The target is a bacterial phasin family protein.

Target sequence: MRRVQSEGERIVGRLRRDAQSLISRTRRDSVSDLLADALKFEQTIRKRAEKAIEELEERRARIMATFEEQAGRLVETVVKGLNLVTESEVRELRRRVAHLERRVDQIGGKAA

Starting binder sequence: MSEEKIKLIKELERNIEQNEIQIDTLEMMIYIFKKSGNKDEELLKGIKALLKEVKESLKENKEALKEVLEE

Predicted complex (target, then binder):
Amino acid sequence: MRRVQSEGERIVGRLRRDAQSLISRTRRDSVSDLLADALKFEQTIRKRAEKAIEELEERRARIMATFEEQAGRLVETVVKGLNLVTESEVRELRRRVAHLERRVDQIGGKAA
Amino acid sequence: MSEEKIKLIKELERNIEQNEIQIDTLEMMIYIFKKSGNKDEELLKGIKALLKEVKESLKENKEALKEVLEE
Repeated sequence: MRRVQSEGERIVGRLRRDAQSLISRTRRDSVSDLLADALKFEQTIRKRAEKAIEELEERRARIMATFEEQAGRLVETVVKGLNLVTESEVRELRRRVAHLERRVDQIGGKAA
Repeated sequence: MSEEKIKLIKELERNIEQNEIQIDTLEMMIYIFKKSGNKDEELLKGIKALLKEVKESLKENKEALKEVLEE
């Protein structure tokens, strides 16, 4: 089991709360110092959020790749050995796989 | 709401929708596997393991979305 996606989400939420706390504590400094601190902290939060999103995309890509392989193997064995599975059932499976592929394709290809 | 939070929310919603479709489709794959008389036990085991993985991913994505929306 993989917890990277859930851990990344918790890290991003924690970082956001930390950012709000830090900004509150630095308000009493000079305006120049406060602005510099806020910009640096914003860049740090953005970088960590981008990493968390990348990890979510990687997990989704791995799940989808495994799904496509297993669906393809199942359809192939059904076509070769079939009789009780109807053509409509095979067509529906292929439709669902194609639907999932369209929802993923704007992120790019499979992992590799 | 920041641009980074909006992007994360959209990714989580996309993952949830995809997970739900994947679960329905994996359950159909198990049905087809059994109906076809397929003997490839490693394939069935793989399909069931992926179904479990996707169900856990769905739960985690829903929990994360709830947390982000409550912030």

All structures and outcomes here are computed rather than measured, and real binding may differ.

## Step 1

Problem: If you try p.Lys5Asn and p.Phe33Ile in the binder, what outcome for binding do you anticipate?

Solution: A predicted decline. The variant has no reliable placement on the target. Lys5 has no steady partner, but Phe33, in the binder's first helix, rests against target Leu74, which the smaller isoleucine may reach less well. The starting design stays.

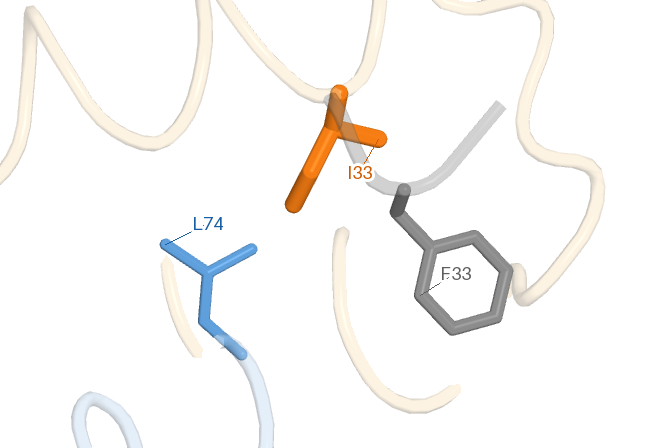
Binder p.Phe33Ile beside target Leu74, with the old side chain gray, the new one orange and target residues blue. These views use one predicted model apiece and draw its polar contacts as dashes; a bond that most other predictions lack is treated as absent in the text.

## Step 2

Problem: Are p.Asn15Glu and p.Met29Phe likely to strengthen binding?

Solution: No, they are predicted to weaken it greatly, leaving the pose uncertain. Asn15 hydrogen-bonds to target Arg60, while Met29 nestles among target Phe67, Gln70, Ala71, Leu74 and Leu93. A rigid ring may fit there less well than flexible methionine. Both substitutions are dropped.

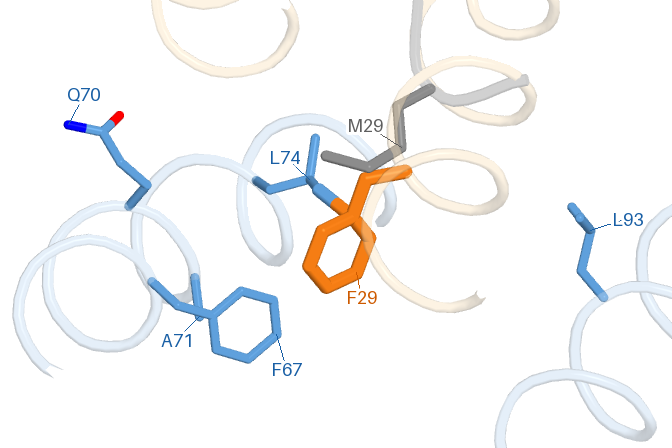
Binder p.Met29Phe among target Phe67, Gln70, Ala71, Leu74 and Leu93.

## Step 3

Problem: Is the variant with p.Lys35Met and p.Asn38Tyr predicted to improve on the best design so far?

Solution: No, it is a large step backward, without a dependable pose. Lys35 forms a salt bridge with target Glu89 and a hydrogen bond to the target's Leu84 backbone; methionine can supply neither. Tyrosine also replaces loop residue Asn38, which hydrogen-bonds to target Thr77. Neither is kept.

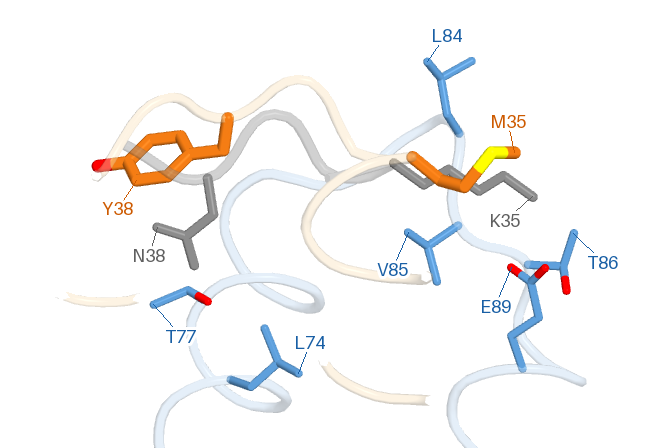
Binder p.Lys35Met and p.Asn38Tyr, overlaid on the earlier pose, near target Thr77, Leu84 and Glu89.

## Step 4

Problem: Assess whether p.Glu17Asp and p.Glu71Ser damage binding.

Solution: They do; predicted binding suffers, and the pair is discarded. Glu17 forms a salt bridge with target Arg103, while terminal Glu71 only grazes target Arg16. Aspartate preserves the charge, and without a trustworthy pose the cause is unclear.

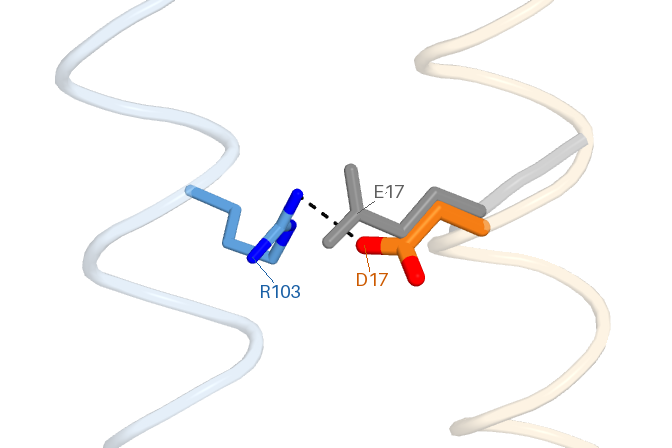
Binder p.Glu17Asp beside target Arg103.

## Step 5

Problem: What would you expect from p.Glu17Lys with p.Glu56Phe?

Solution: A decline in predicted binding, with no settled pose. Lysine puts a positive charge where Glu17 pairs with target Arg103, plausibly causing repulsion. Glu56, in the binder's second helix, has no steady contact to lose. The starting design remains.

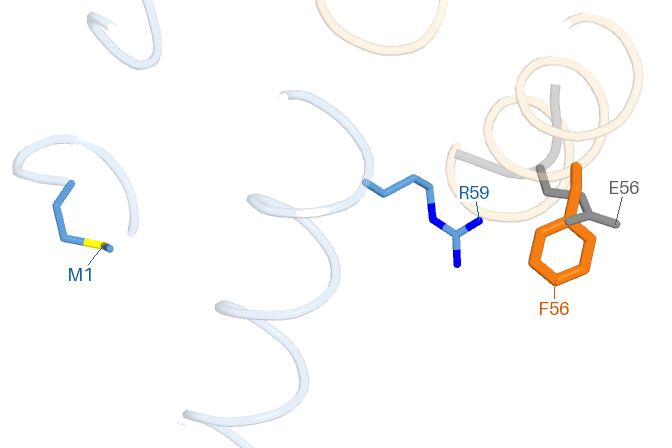
Binder p.Glu56Phe near target Met1 and Arg59.

## Step 6

Problem: Are p.Met29Trp and p.Ala64Glu likely to tighten binding?

Solution: No, they probably weaken it, and the modelled placement is unreliable. Tryptophan may crowd Met29's site between target Phe67 and Leu74, while glutamate at 64 could repel target Glu9, which the alanine touches. Both are set aside.

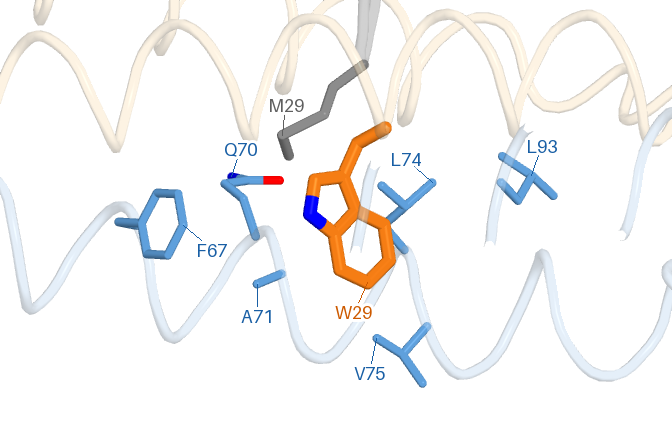
Binder p.Met29Trp among target Phe67, Leu74 and Leu93.

## Step 7

Problem: Are p.Ser36Glu and p.Glu71Gln predicted to be an improvement?

Solution: No, a large step backward, with no convincing pose. Ser36 brushes target Val78 and Val85, greasy neighbors that may disfavor a charge. Glu71 is peripheral, and these faint contacts hardly explain so large a drop. Neither carries forward.

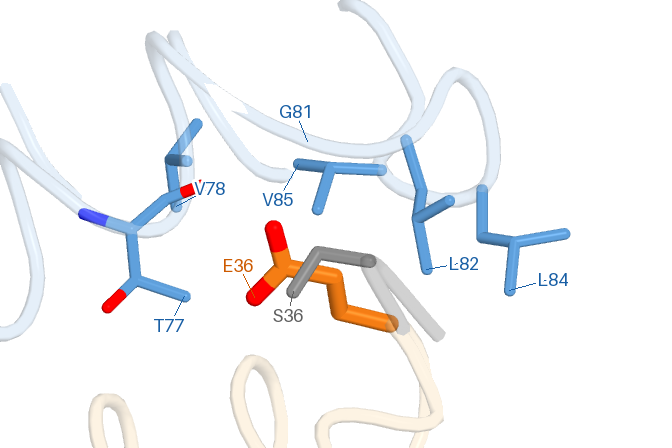
Binder p.Ser36Glu near target Val78 and Val85.

## Step 8

Problem: Assess whether p.Leu26Met and p.Ile47Arg harm binding.

Solution: They do; predicted binding falls and the pose becomes doubtful. Leu26 lies against target Phe67, and Ile47, in the binder's second helix, against target Gln70. Arginine may be too long and polar for this seam. Both are rejected.

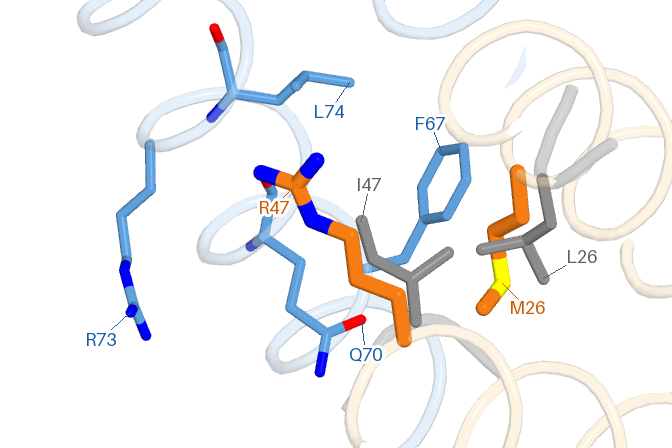
Binder p.Leu26Met and p.Ile47Arg, overlaid on the earlier pose, near target Phe67 and Gln70.

## Step 9

Problem: If you try p.Arg14Glu and p.Thr25Ser, what do you anticipate?

Solution: A steep predicted decline, with no reliable pose. Although Arg14 sits near the like-charged target Arg60, it also touches target Ile107 and donates a hydrogen bond to the target's Val104 backbone, which glutamate cannot replace. Serine lacks the methyl group of Thr25, which meets target Phe67 and Arg96. The starting design stands.

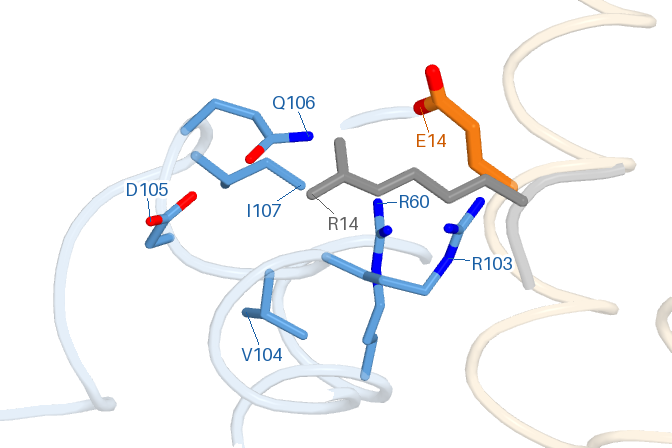
Binder p.Arg14Glu, overlaid on the earlier pose, near target Arg60, Val104 and Ile107.

## Step 10

Problem: Are p.Lys5Glu and p.Gln22Leu likely to strengthen binding?

Solution: Yes, the prediction improves. Gln22 touches only target Leu100, whereas leucine also reaches target Met64 and Phe67, apparently suiting this hydrophobic patch. Position 5 has no steady contact either way, though its contribution cannot be separated. Both enter the best design so far.

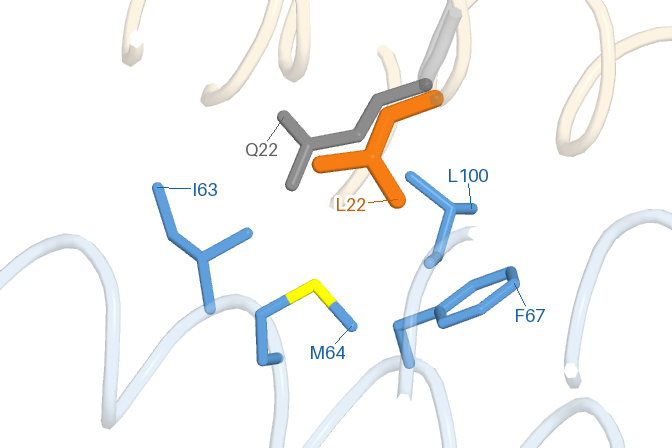
Binder p.Gln22Leu among target Met64, Phe67 and Leu100.

## Step 11

Problem: Is the variant with p.Leu50Gln and p.Glu71Arg predicted to beat the best design so far?

Solution: No, it is far worse and lacks a dependable pose. Leu50 holds the second helix against target Ile63, Thr66 and Phe67, a largely nonpolar surface that probably suits glutamine poorly. Glu71 has no steady partner. Neither is retained.

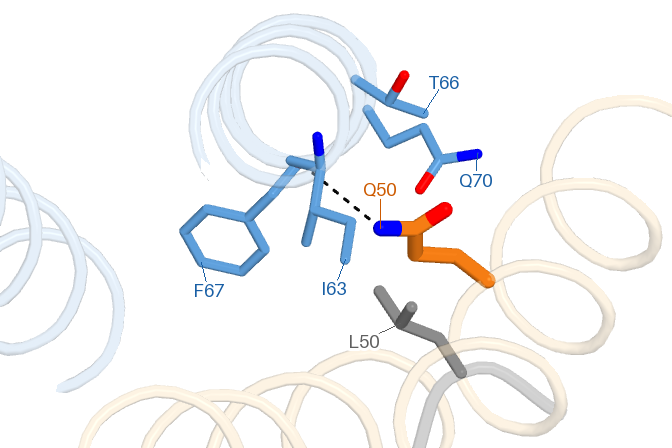
Binder p.Leu50Gln near target Ile63, Thr66 and Phe67.

## Step 12

Problem: Assess whether p.Leu22Val and p.Lys35Ala damage binding.

Solution: They do; predicted binding suffers badly and the placement is uncertain. Shorter valine may not span target Met64, Phe67 and Leu100 as leucine does, and alanine cannot keep Lys35's salt bridge to target Glu89. Leu22 and Lys35 stay.

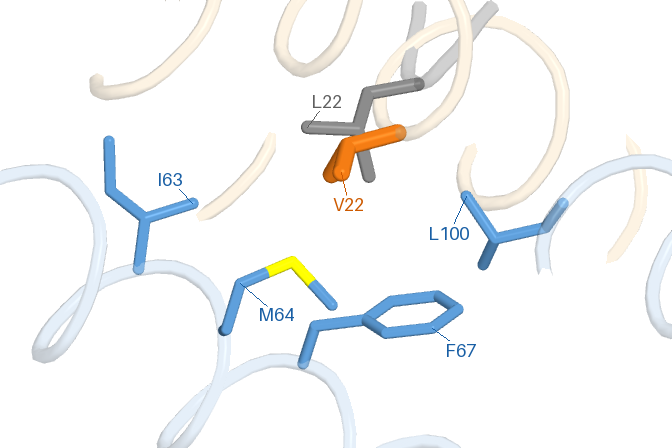
Binder p.Leu22Val among target Met64, Phe67 and Leu100.

## Step 13

Problem: What outcome would you expect from p.Gln18Ser with p.Ile21Met?

Solution: A predicted improvement. Methionine keeps Ile21's contacts with target His99 and Leu100 and extends to target Arg103. Serine gives up Gln18's contacts with target Arg60 and Met64, merely skimming target Leu100, Val104 and Ile107. Methionine's reach may explain the gain, but neither substitution is tested alone. Both carry forward.

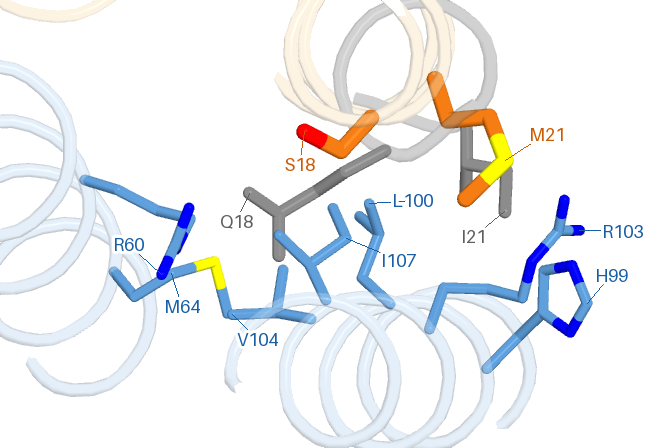
Binder p.Gln18Ser and p.Ile21Met near target His99, Leu100, Arg103 and Val104.

## Step 14

Problem: Are p.Glu17Asp and p.Ser18Ile likely to strengthen binding?

Solution: Yes, predicted binding improves. Isoleucine settles against target Arg103, Val104 and Ile107, plausibly filling nonpolar space that serine leaves open. Aspartate maintains the salt bridge to target Arg103, so it is tolerated here despite featuring in step 4's decline. Both are kept.

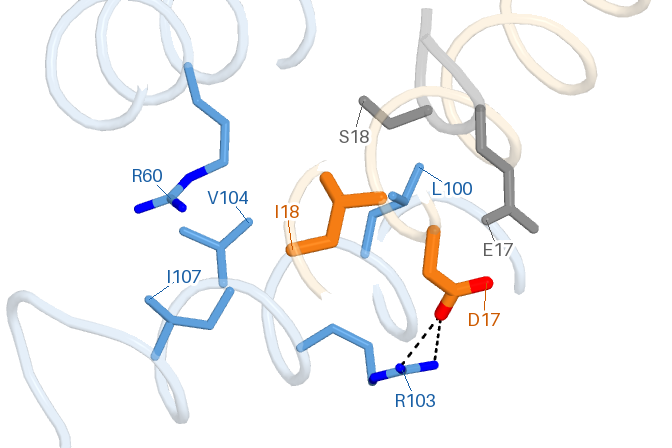
Binder p.Glu17Asp and p.Ser18Ile near target Arg103, Val104 and Ile107.

## Step 15

Problem: Are p.Glu4Tyr and p.Thr25Ser predicted to improve on the best design so far?

Solution: No, a step backward. Tyrosine trades Glu4's unfavorable proximity to target Glu50 for contact with target Arg46. Serine still touches target Phe67 but loses Thr25's contact with target Arg96, and binder Ser57 parts from target Arg59. These losses may outweigh the gain. Both substitutions are dropped.

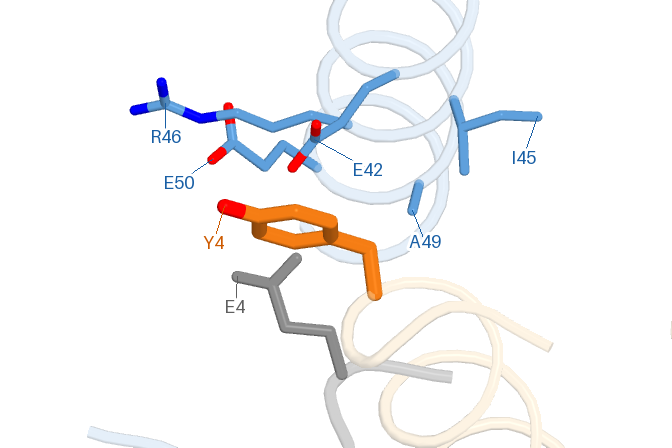
Binder p.Glu4Tyr near target Arg46 and Glu50.

## Step 16

Problem: Assess whether p.Leu8Met and p.Met29Ser impair binding.

Solution: They do; predicted binding suffers greatly. Methionine at 8 preserves leucine's contact with target Ile53. Serine at 29, however, only grazes target Phe67, Leu74 and Leu93 and loses target Gln70 and Ala71, making an underfilled hydrophobic site the likely cause. Neither is adopted.

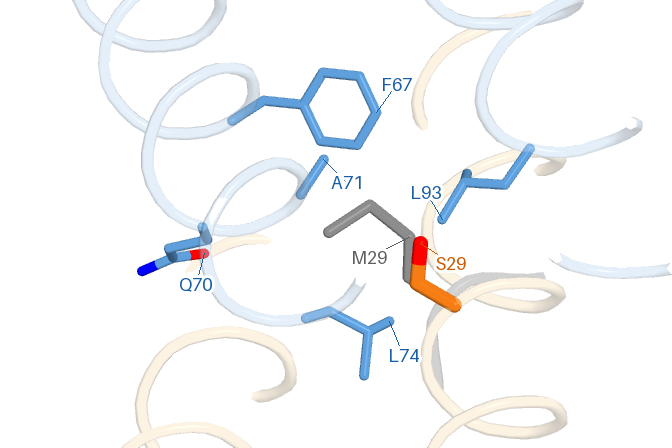
Binder p.Met29Ser among target Phe67, Leu74 and Leu93.

## Step 17

Problem: If you try p.Met29Lys and p.Ile47Leu, what do you anticipate?

Solution: A large predicted decline, without a settled pose. Lysine resembles methionine in shape but would bring a charge among target Phe67, Leu74 and Leu93. The swap at 47, beside target Gln70, looks milder but could contribute. Both are discarded.

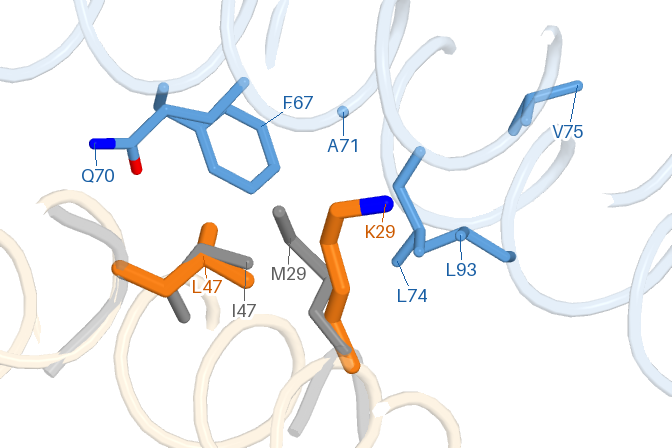
Binder p.Met29Lys and p.Ile47Leu, overlaid on the earlier pose, near target Phe67, Gln70 and Leu74.

## What the predictions favor

The best design overall comes from step 14 and carries p.Lys5Glu, p.Glu17Asp, p.Gln18Ile, p.Ile21Met and p.Gln22Leu. It has a confidently modelled interface and is predicted to bind far better than the start.

Final binder sequence: MSEEEIKLIKELERNIDINEMLIDTLEMMIYIFKKSGNKDEELLKGIKALLKEVKESLKENKEALKEVLEE

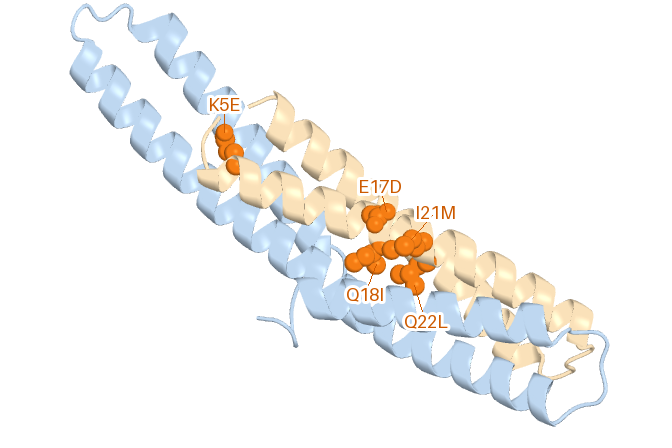
The final complex, with the target pale blue, the binder pale orange and the changed side chains as orange spheres.

The predictions favor a nonpolar stripe along the binder's first helix: Ile18 against target Val104 and Ile107, Met21 and Leu22 around target Leu100, and Thr25, Leu26, Met29, Ile32 and Phe33 across target Phe67, Leu74 and Leu93. Ile47 and Leu50 support it from the second helix. At the edges, they favor an acid at 17 for target Arg103, lysine at 35 for target Glu89, and keeping Arg14.

Variants that put aromatic, tiny or charged residues at 29, shorten 22 or 25, make 47 or 50 polar, or remove those edge charges all fare worse in the predictions. Because every substitution is tested with a partner, these preferences remain inferences.